The target is a Roadblock/LAMTOR2 domain-containing protein from Deinococcus, possibly a single domain of it.

Target sequence: MQQIKGDRITSESQNYVSFDTGGLPLGIQKTLDAESVIISYDLRDYEGLYDQHREQILDLINSVALRHRQICFLIDRERLLICNKFYVSPETDALNLFTAQLQAIHDALLDYLTTVQEAPETAWLREARAAYLRQQPRPQA

Starting nanobody (VHH), numbered sequentially along the chain: QVQLVESGGALVQPGGSLRLSCAASGFISGILLMRWYRQAPGKEREWVAGMRYYNGSTSYEDSVKGRFTISRDDARNTVYLQMNSLKPEDTAVYYCNVISLDLYWGQGTQVTVSS

Backbone model:
């Protein structure tokens, strides 16, 4: 494996390799018939908040996901995964395809982040995060 | 711990030009959007210009279109706002902002357009 320098590899199976590329976890998933690539963001946006705000969180995520229907939004309690999957074969212009998929997932992530950071309808989330952080033990300072 | 620092604010005559800079004190991972805002005395902070990182596409508030240009220098980790044909109503504190996995704001730089 010649592409290990500067990358962190995590593997849950023989067909999946994850890279840390500048804070963006990049996964490569190989299938029996073709190599697939998963580009994903793993956000811990709902730490301490999911159980108390589950319905609001799901409504928020769904509203953003509807604007980016080729992107998978998955929630596992406090974690939000934003990802897409595409196939690469020897005949594929892999750089062009990867660039297009990266643009699509970046659009989705940007929409999500601006929504949760700034939209009036998500003010409840910013308030809930602030309250959660205030009740955390030292070292808040 | 990473901070954004604006510079280049000054007093300038109407019709003049000014270039604002915004530099990060360290590495910001996963930059998605770079923006400029401004806040005039007694008014709410308003969006001025933005640039998407991944393709460089830009957008501008209507009153500054054609006069202001957002740009970047990736080697210096710096975002710029070129302001031409300045008017007294452009007087404000200008703030830069970076959307990444975290939200970053600068401290602001004062631009005054006055005779």
């Amino acid at each position: 494996m010649q592409q290990i320098k500067g990358d962190r590899i995590t593997s849950e199976s023989q067909n999946y390799v994850s890279f840390d590329t500048g804070g963006l976890p990049l996964g490569i998933q190989k299938t029996l018939d073709a190599e697939s690539v998963i580009i994903s963001y793993d956000l811990r946006d709902y730490e301490g908040l999911y159980d108390q705000h589950r319905e609001q969180i799901l409504d928020l995520i769904n509203s953003v996901a509807l604007r980016h229907r080729q992107i998978c939004f998955l929630i596992d309690r406090e974690r939000l995964l934003i990802c897409n999957k595409f196939y690469v074969s020897p005949e594929t212009d892999a750089l062009n395809l990867f660039t297009a998929q990266l643009q699509a997932i970046h659009d989705a992530l940007l929409d999500y982040l601006t929504t949760v950071q700034e939209a009036p309808e998500t003010a409840w989330l910013r308030e809930a995060r602030a309250a959660y952080l205030r009740q955390q033990p030292r070292p808040q300072a | 711990q990473v901070q954004l620092v604006e510079s280049g604010g000054a007093l300038v005559q109407p019709g003049g030009s000014l270039r604002l800079s915004c530099a990060a004190s360290g590495f910001i991972s996963g930059i998605l959007l770079m923006r400029w805002y401004r806040q005039a005395p007694g008014k709410e902070r308003e969006w001025v210009a933005g640039m998407r990182y991944y393709n460089g596409s830009t957008s501008y508030e209507d009153s500054v279109k054609g006069r202001f240009t957002i740009s970047r220098d990736d080697a210096r980790n710096t975002v710029y706002l070129q302001m031409n044909s300045l008017k007294p109503e452009d007087t404000a504190v200008y703030y830069c902002n970076v959307i990444s996995l975290d939200l970053y704001w600068g401290q602001g730089t004062q631009v005054t357009v006055s005779s």

All structures and effects on binding described here come from computation, and none was measured.

## Candidate 1: L32→P, R35→K

The CDR1 mutations L32→P and R35→K gave much lower predicted affinity than the starting design, with no reliable placement on the target. Binder L32 had rested against the target's helical L109, L110 and L113, while R35 formed a salt bridge with target E118. Proline restricts the backbone and lysine has less reach than arginine, so either could have been responsible.

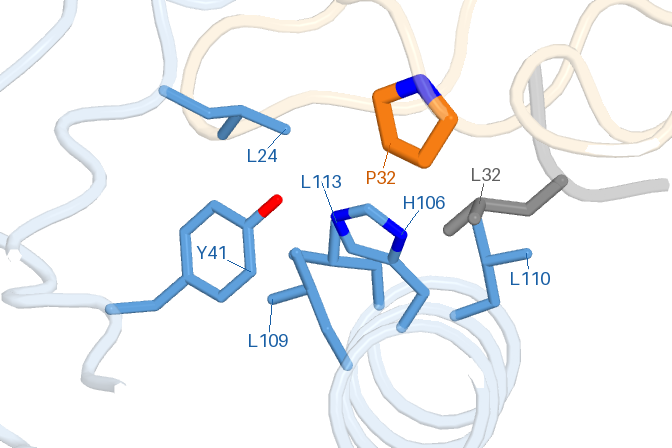
L32→P near target L109, L110 and L113, with the old side chain gray, the new one orange and target residues blue. These views use one predicted model apiece and draw its polar contacts as dashes; the text counts only contacts that most of the models share.

## Candidate 2: R35→N, I99→W

With R35→N in CDR1 and I99→W in CDR3, the modelled interaction became much weaker and the binding position uncertain. Asparagine is short and neutral, unable to replace the salt bridge to target E118. Tryptophan may also have been too bulky where I99 met target L110.

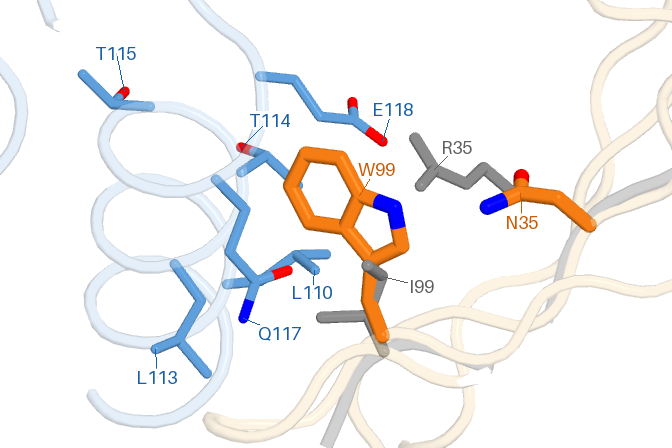
R35→N and I99→W laid onto the parent's pose, near target L110, L113, T114 and E118.

## Candidate 3: L32→I, S100→V

Combining L32→I in CDR1 with S100→V in CDR3 sharply lowered predicted affinity, leaving no dependable model of the complex. Binder S100 had only grazed target L113 and Q117. Both replacements branch close to the backbone, which might have disturbed the loops or spoiled the fit of position 32 against the target's leucines.

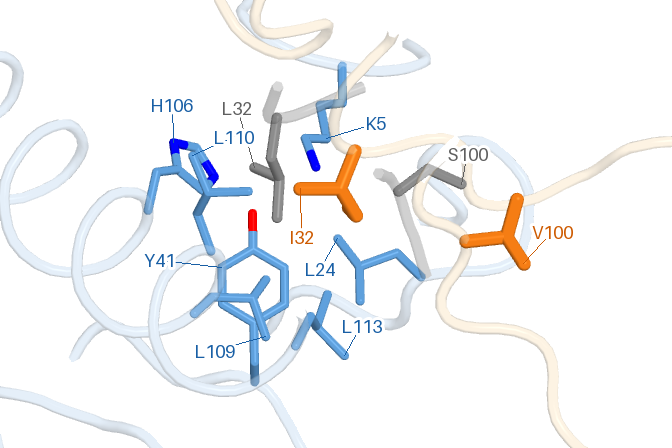
L32→I and S100→V, with target L24, L109, L110 and L113 among the residues drawn.

## Candidate 4: I31→F, L101→R

I31→F in CDR1 and L101→R in CDR3 raised predicted affinity, and this candidate became the parent. Binder L101 had made only glancing contacts, whereas R101 lay against target L24 and formed a backbone hydrogen bond with Q117. Arginine plausibly suited this spot, offering a long aliphatic stem near a leucine and a positive charge near target D45. F31 brushed target G22, where I31 had held no steady contact.

Elsewhere, binder S29 gained a hydrogen bond to the backbone of target G23 and I99 reached Q117, while L32 lost contact with L109 and both L32 and L33 with L110. Neither mutation could be credited alone.

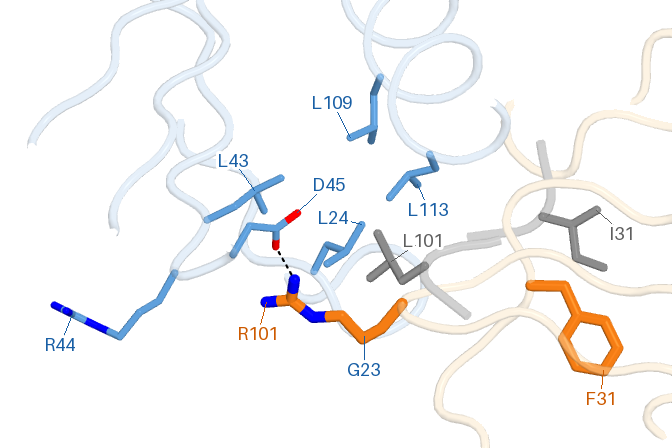
L101→R and I31→F near target G23, L24, L43, R44 and D45.

## Candidate 5: G30→K, I99→L

Predicted affinity fell far below the parent's with G30→K in CDR1 and I99→L in CDR3, and the nanobody could not be placed with confidence. Binder G30 had skimmed target G22, and I99 had nestled against L113, T114 and Q117. Lysine might have crowded the target loop or removed flexibility that glycine allowed, while leucine changed the shape offered to the helix.

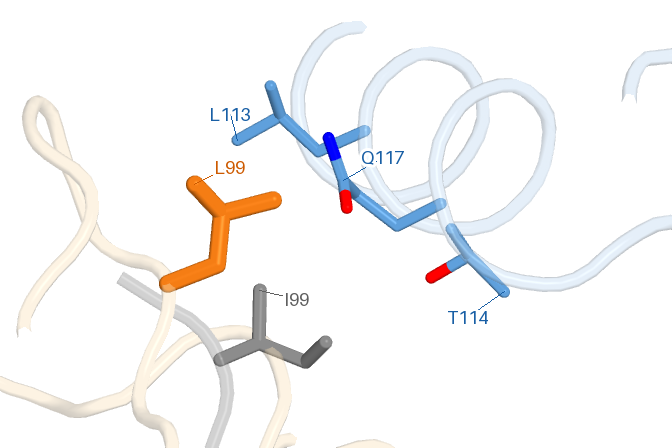
I99→L beside target L113, T114 and Q117.

## Candidate 6: R52→E, R101→L

R52→E in CDR2, together with the reversion R101→L, greatly weakened the modelled interaction and left its geometry unresolved. Binder R52 had formed a salt bridge with target D107 and leaned on L110, so glutamate presumably brought like charges together. The reversion removed the arginine that lay on target L24, but the starting design had docked with L101, making R52→E the stronger suspect.

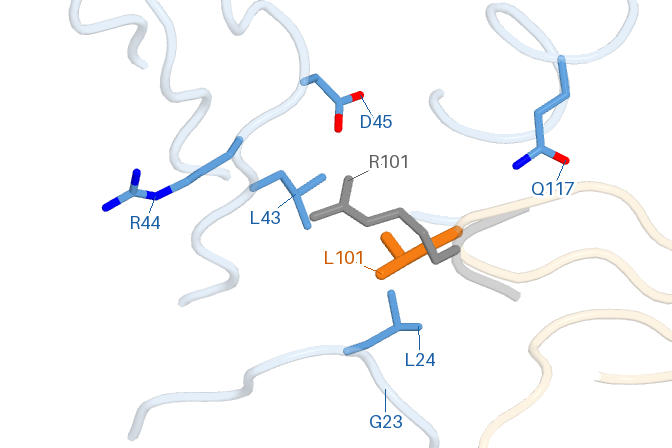
R101→L near target G23, L24, D45 and Q117.

## Candidate 7: R52→Y, I99→Y

The tyrosine mutations R52→Y and I99→Y produced a large drop in predicted affinity and no trustworthy binding arrangement. Tyrosine could not supply the positive charge that R52 had paired with target D107. At binder position 99, its ring may have been too large for the surface formed by target L113, T114 and Q117.

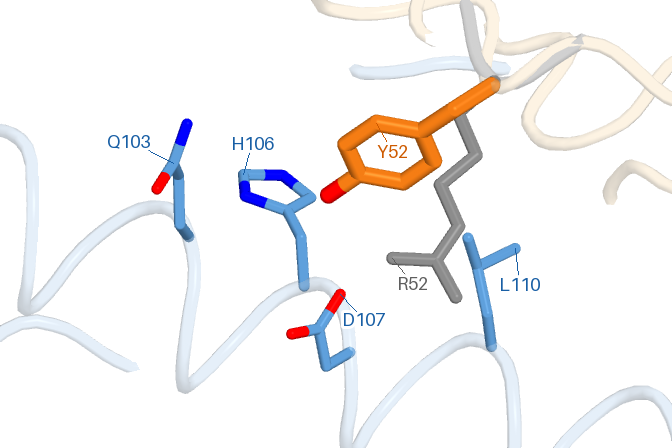
R52→Y laid onto the parent's pose, near target Q103, H106, D107 and L110.

## Candidate 8: S29→K, Y54→Q

After S29→K in CDR1 and Y54→Q in CDR2, the modelled interaction was far weaker, without a well-defined complex. Binder S29 had hydrogen-bonded to target D20 and the backbone of G23. Y54 had covered target Q103, H106 and L110 and hydrogen-bonded to D107. Glutamine can form hydrogen bonds but lacks a broad ring, so lost packing was one plausible cause.

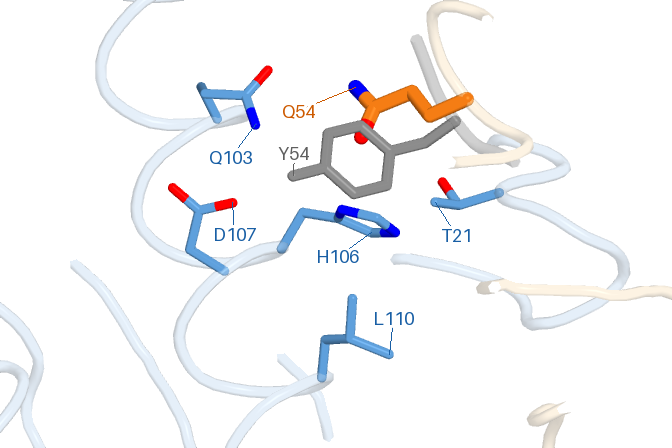
Y54→Q beside target Q103, H106, D107 and L110.

## Candidate 9: R35→N, Y53→I

Pairing R35→N with the CDR2 mutation Y53→I left predicted affinity much lower and the docking uncertain. Binder Y53 had no steady contact with the target, whereas R35 supplied the salt bridge to E118. As in candidate 2, losing that charge pair was a likely explanation, although R35→N was never tried alone.

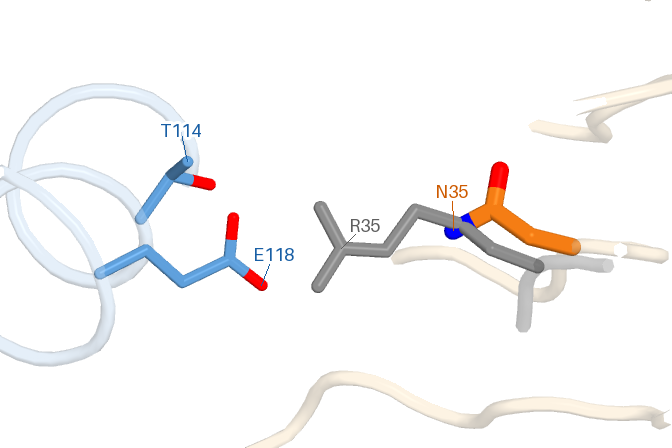
R35→N near target T114 and E118.

## Candidate 10: L33→A, T58→I

The modelled interaction grew stronger with L33→A in CDR1 and T58→I in CDR2, and both were carried forward. Binder A33 sat against target L110, where L33 had only brushed L110 and T114. Position 58 made no steady target contact before or after.

Binder L32 regained target L109 and L110, and R35 added a hydrogen bond to T114. In exchange, S29 lost its bond to target G23, Y54 its contact with Q103, and I99 its contact with Q117. The interface appeared to have resettled along the helix, but the contacts did not reveal which mutation helped.

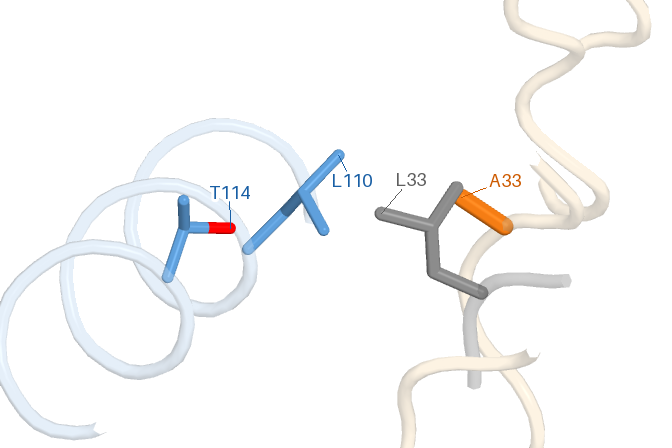
L33→A beside target L110 and T114.

## Candidate 11: S29→K, D102→E

S29→K and the CDR3 mutation D102→E left predicted affinity about unchanged, so the parent was kept. Binder S29 had touched target G6 and hydrogen-bonded to its backbone, while K29 found no steady partner. E102 grazed target Q117 just as D102 had. Hydrogen bonds from binder R35 to target T114 and from Y37 to E118 also disappeared, at little apparent net cost. Tolerance of K29 here pointed toward Y54→Q as the problem in candidate 8, though the parents differed.

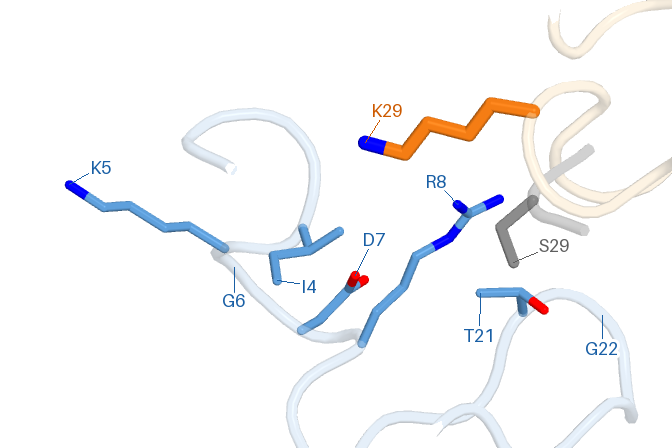
S29→K near target K5, G6, D7, T21 and G22.

## Candidate 12: I99→L, R101→P

In CDR3, I99→L and R101→P made the modelled interaction much weaker. Binder P101 kept the contact with target L24 and the backbone hydrogen bond to Q117, but lost the contact with G23 and the salt bridge to D45 that R101 made in this parent. L99 retained target L110 and L113 but not T114. Binder L32 also came away from target L24 and L110, and Y54 from L110. The missing charge pair and looser hydrophobic fit probably both mattered.

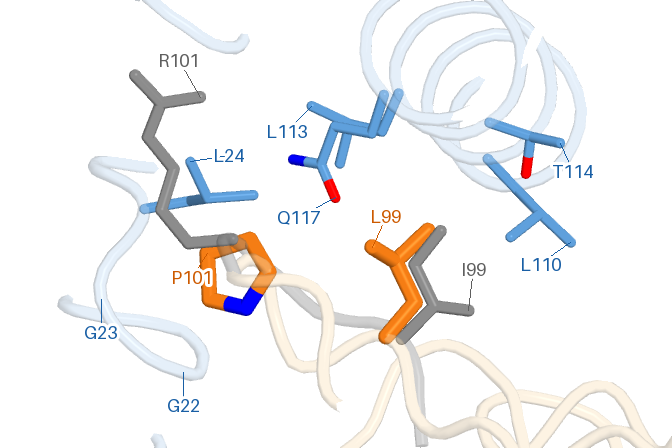
R101→P and I99→L near target G23, L24, L110, L113, T114 and Q117.

## Candidate 13: G30→I, Y54→K

Predicted affinity dropped steeply with G30→I and Y54→K, and no credible complex emerged. Binder G30 had lightly touched target T21 and G22, where a branched side chain might not fit. Y54 had lain across target H106, D107 and L110, hydrogen-bonding to D107. Lysine could in principle pair with that aspartate, but would not reproduce the ring's flat surface.

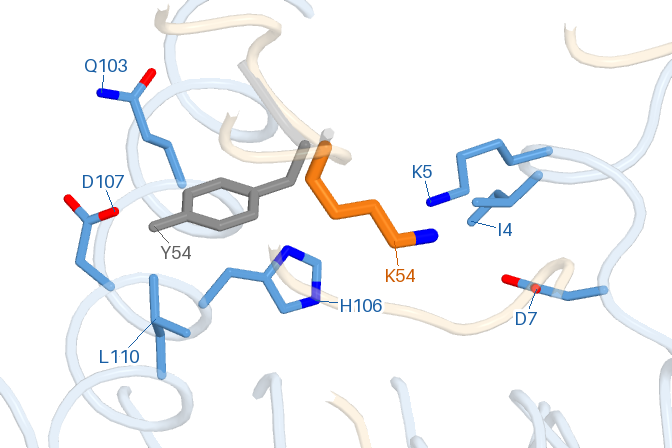
Y54→K beside target Q103, H106, D107 and L110.

## Candidate 14: Y54→L, S100→D

Y54→L with S100→D yielded a far weaker modelled interaction and an unreliable binding position. Leucine kept binder position 54 hydrophobic, but had neither the ring nor the hydroxyl suited to target H106 and D107. Aspartate introduced a charge where S100 had skimmed target G22, L24, L113 and Q117, possibly a poor match for those uncharged neighbours.

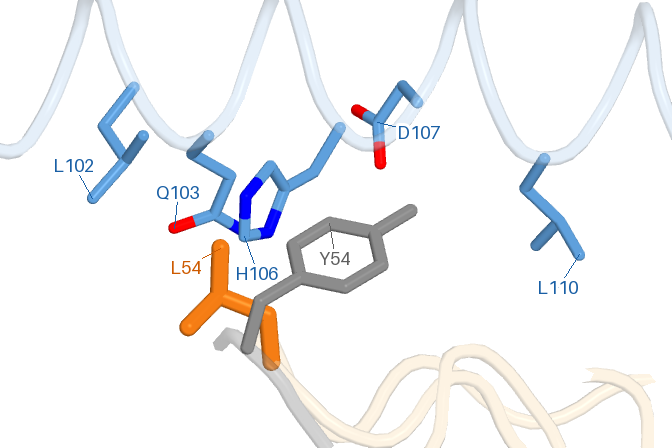
Y54→L beside target Q103, H106, D107 and L110.

## Candidate 15: A33→L, Y53→L

The reversion A33→L, combined with Y53→L, gave higher predicted affinity, making this the new parent. Binder L33 contacted target L110 as alanine had, and L53 gave up tyrosine's faint contact with target K5. Binder S100 gained a backbone hydrogen bond to target Q117, while I99 lost L113 and the hydrogen bonds from R35 to T114 and Y37 to E118 vanished.

These contacts did not clearly explain the gain. With L33 restored, the candidate differed from candidate 4 only at positions 53 and 58, which suggested an indirect effect on CDR2 shape.

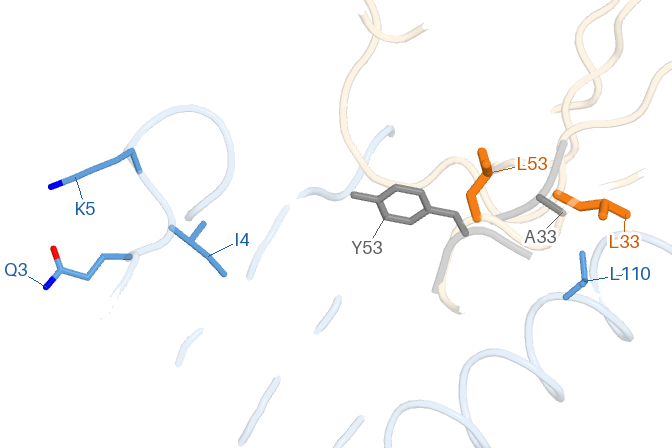
A33→L and Y53→L, with target Q3, I4, K5 and L110.

## Candidate 16: S29→D, S100→K

With S29→D and S100→K, predicted affinity was far lower than the parent's. Binder D29 still brushed target T21 but no longer G22. K100 lay against target G22 and lost the backbone hydrogen bond that S100 had made to Q117. Since lysine has the same backbone groups, its longer side chain may have shifted CDR3, though a cost from D29 could not be excluded.

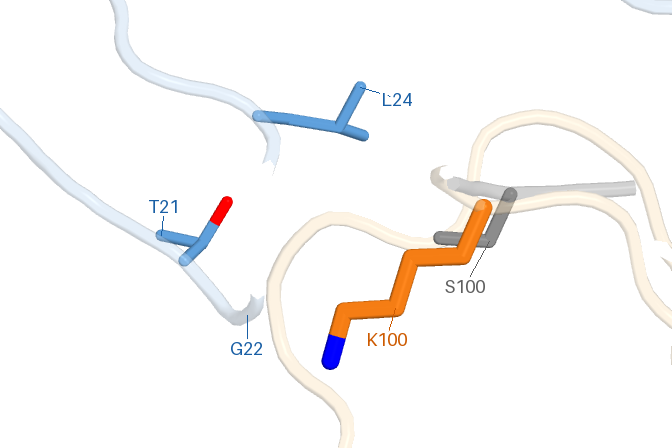
S100→K near target T21, G22 and L24.

## Final design

Candidate 15 was the best overall, carrying I31→F, Y53→L, T58→I and L101→R. Its interface was modelled with confidence, and its predicted affinity was far higher than the starting design's.

Final sequence: QVQLVESGGALVQPGGSLRLSCAASGFISGFLLMRWYRQAPGKEREWVAGMRLYNGSISYEDSVKGRFTISRDDARNTVYLQMNSLKPEDTAVYYCNVISRDLYWGQGTQVTVSS

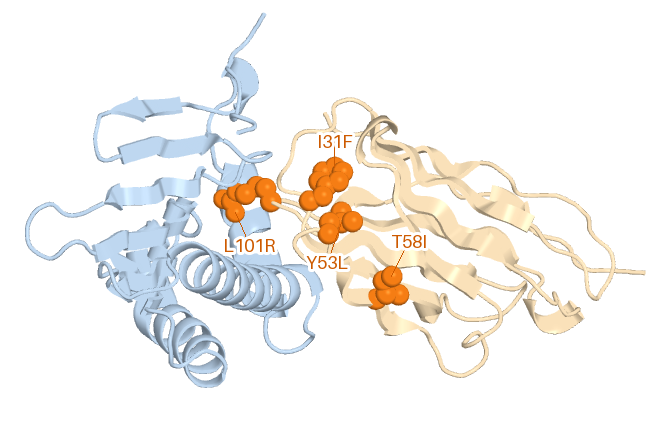
The whole final complex, with the target pale blue, the binder pale orange and side chains that differ from the start as orange spheres.

## What the target wants from a binder

The predictions favored a hydrophobic centre on the target's helix, with binder L32 against L109 and L110, and L33 and I99 also on L110. Around it, they favored arginines facing the target's acidic residues: R35 with E118, R52 with D107, and R101 with D45, the last also lying across G23 and L24. Binder Y54 supplied a ring and a hydrogen bond at target H106 and D107, and N55 hydrogen-bonded to Q103. Target Q117 was held by the backbone of binder S100 and R101 and the side chain of L103.

Because mutations came in pairs, the cautions for individual positions remain inferences. The predictions favored keeping those arginines and Y54, preserving the exact shapes of L32 and I99, and avoiding larger or charged residues at G30 and S100. Binder positions 29, 31, 33, 53, 58 and 102 each accepted at least one alternative and looked the safer places to vary.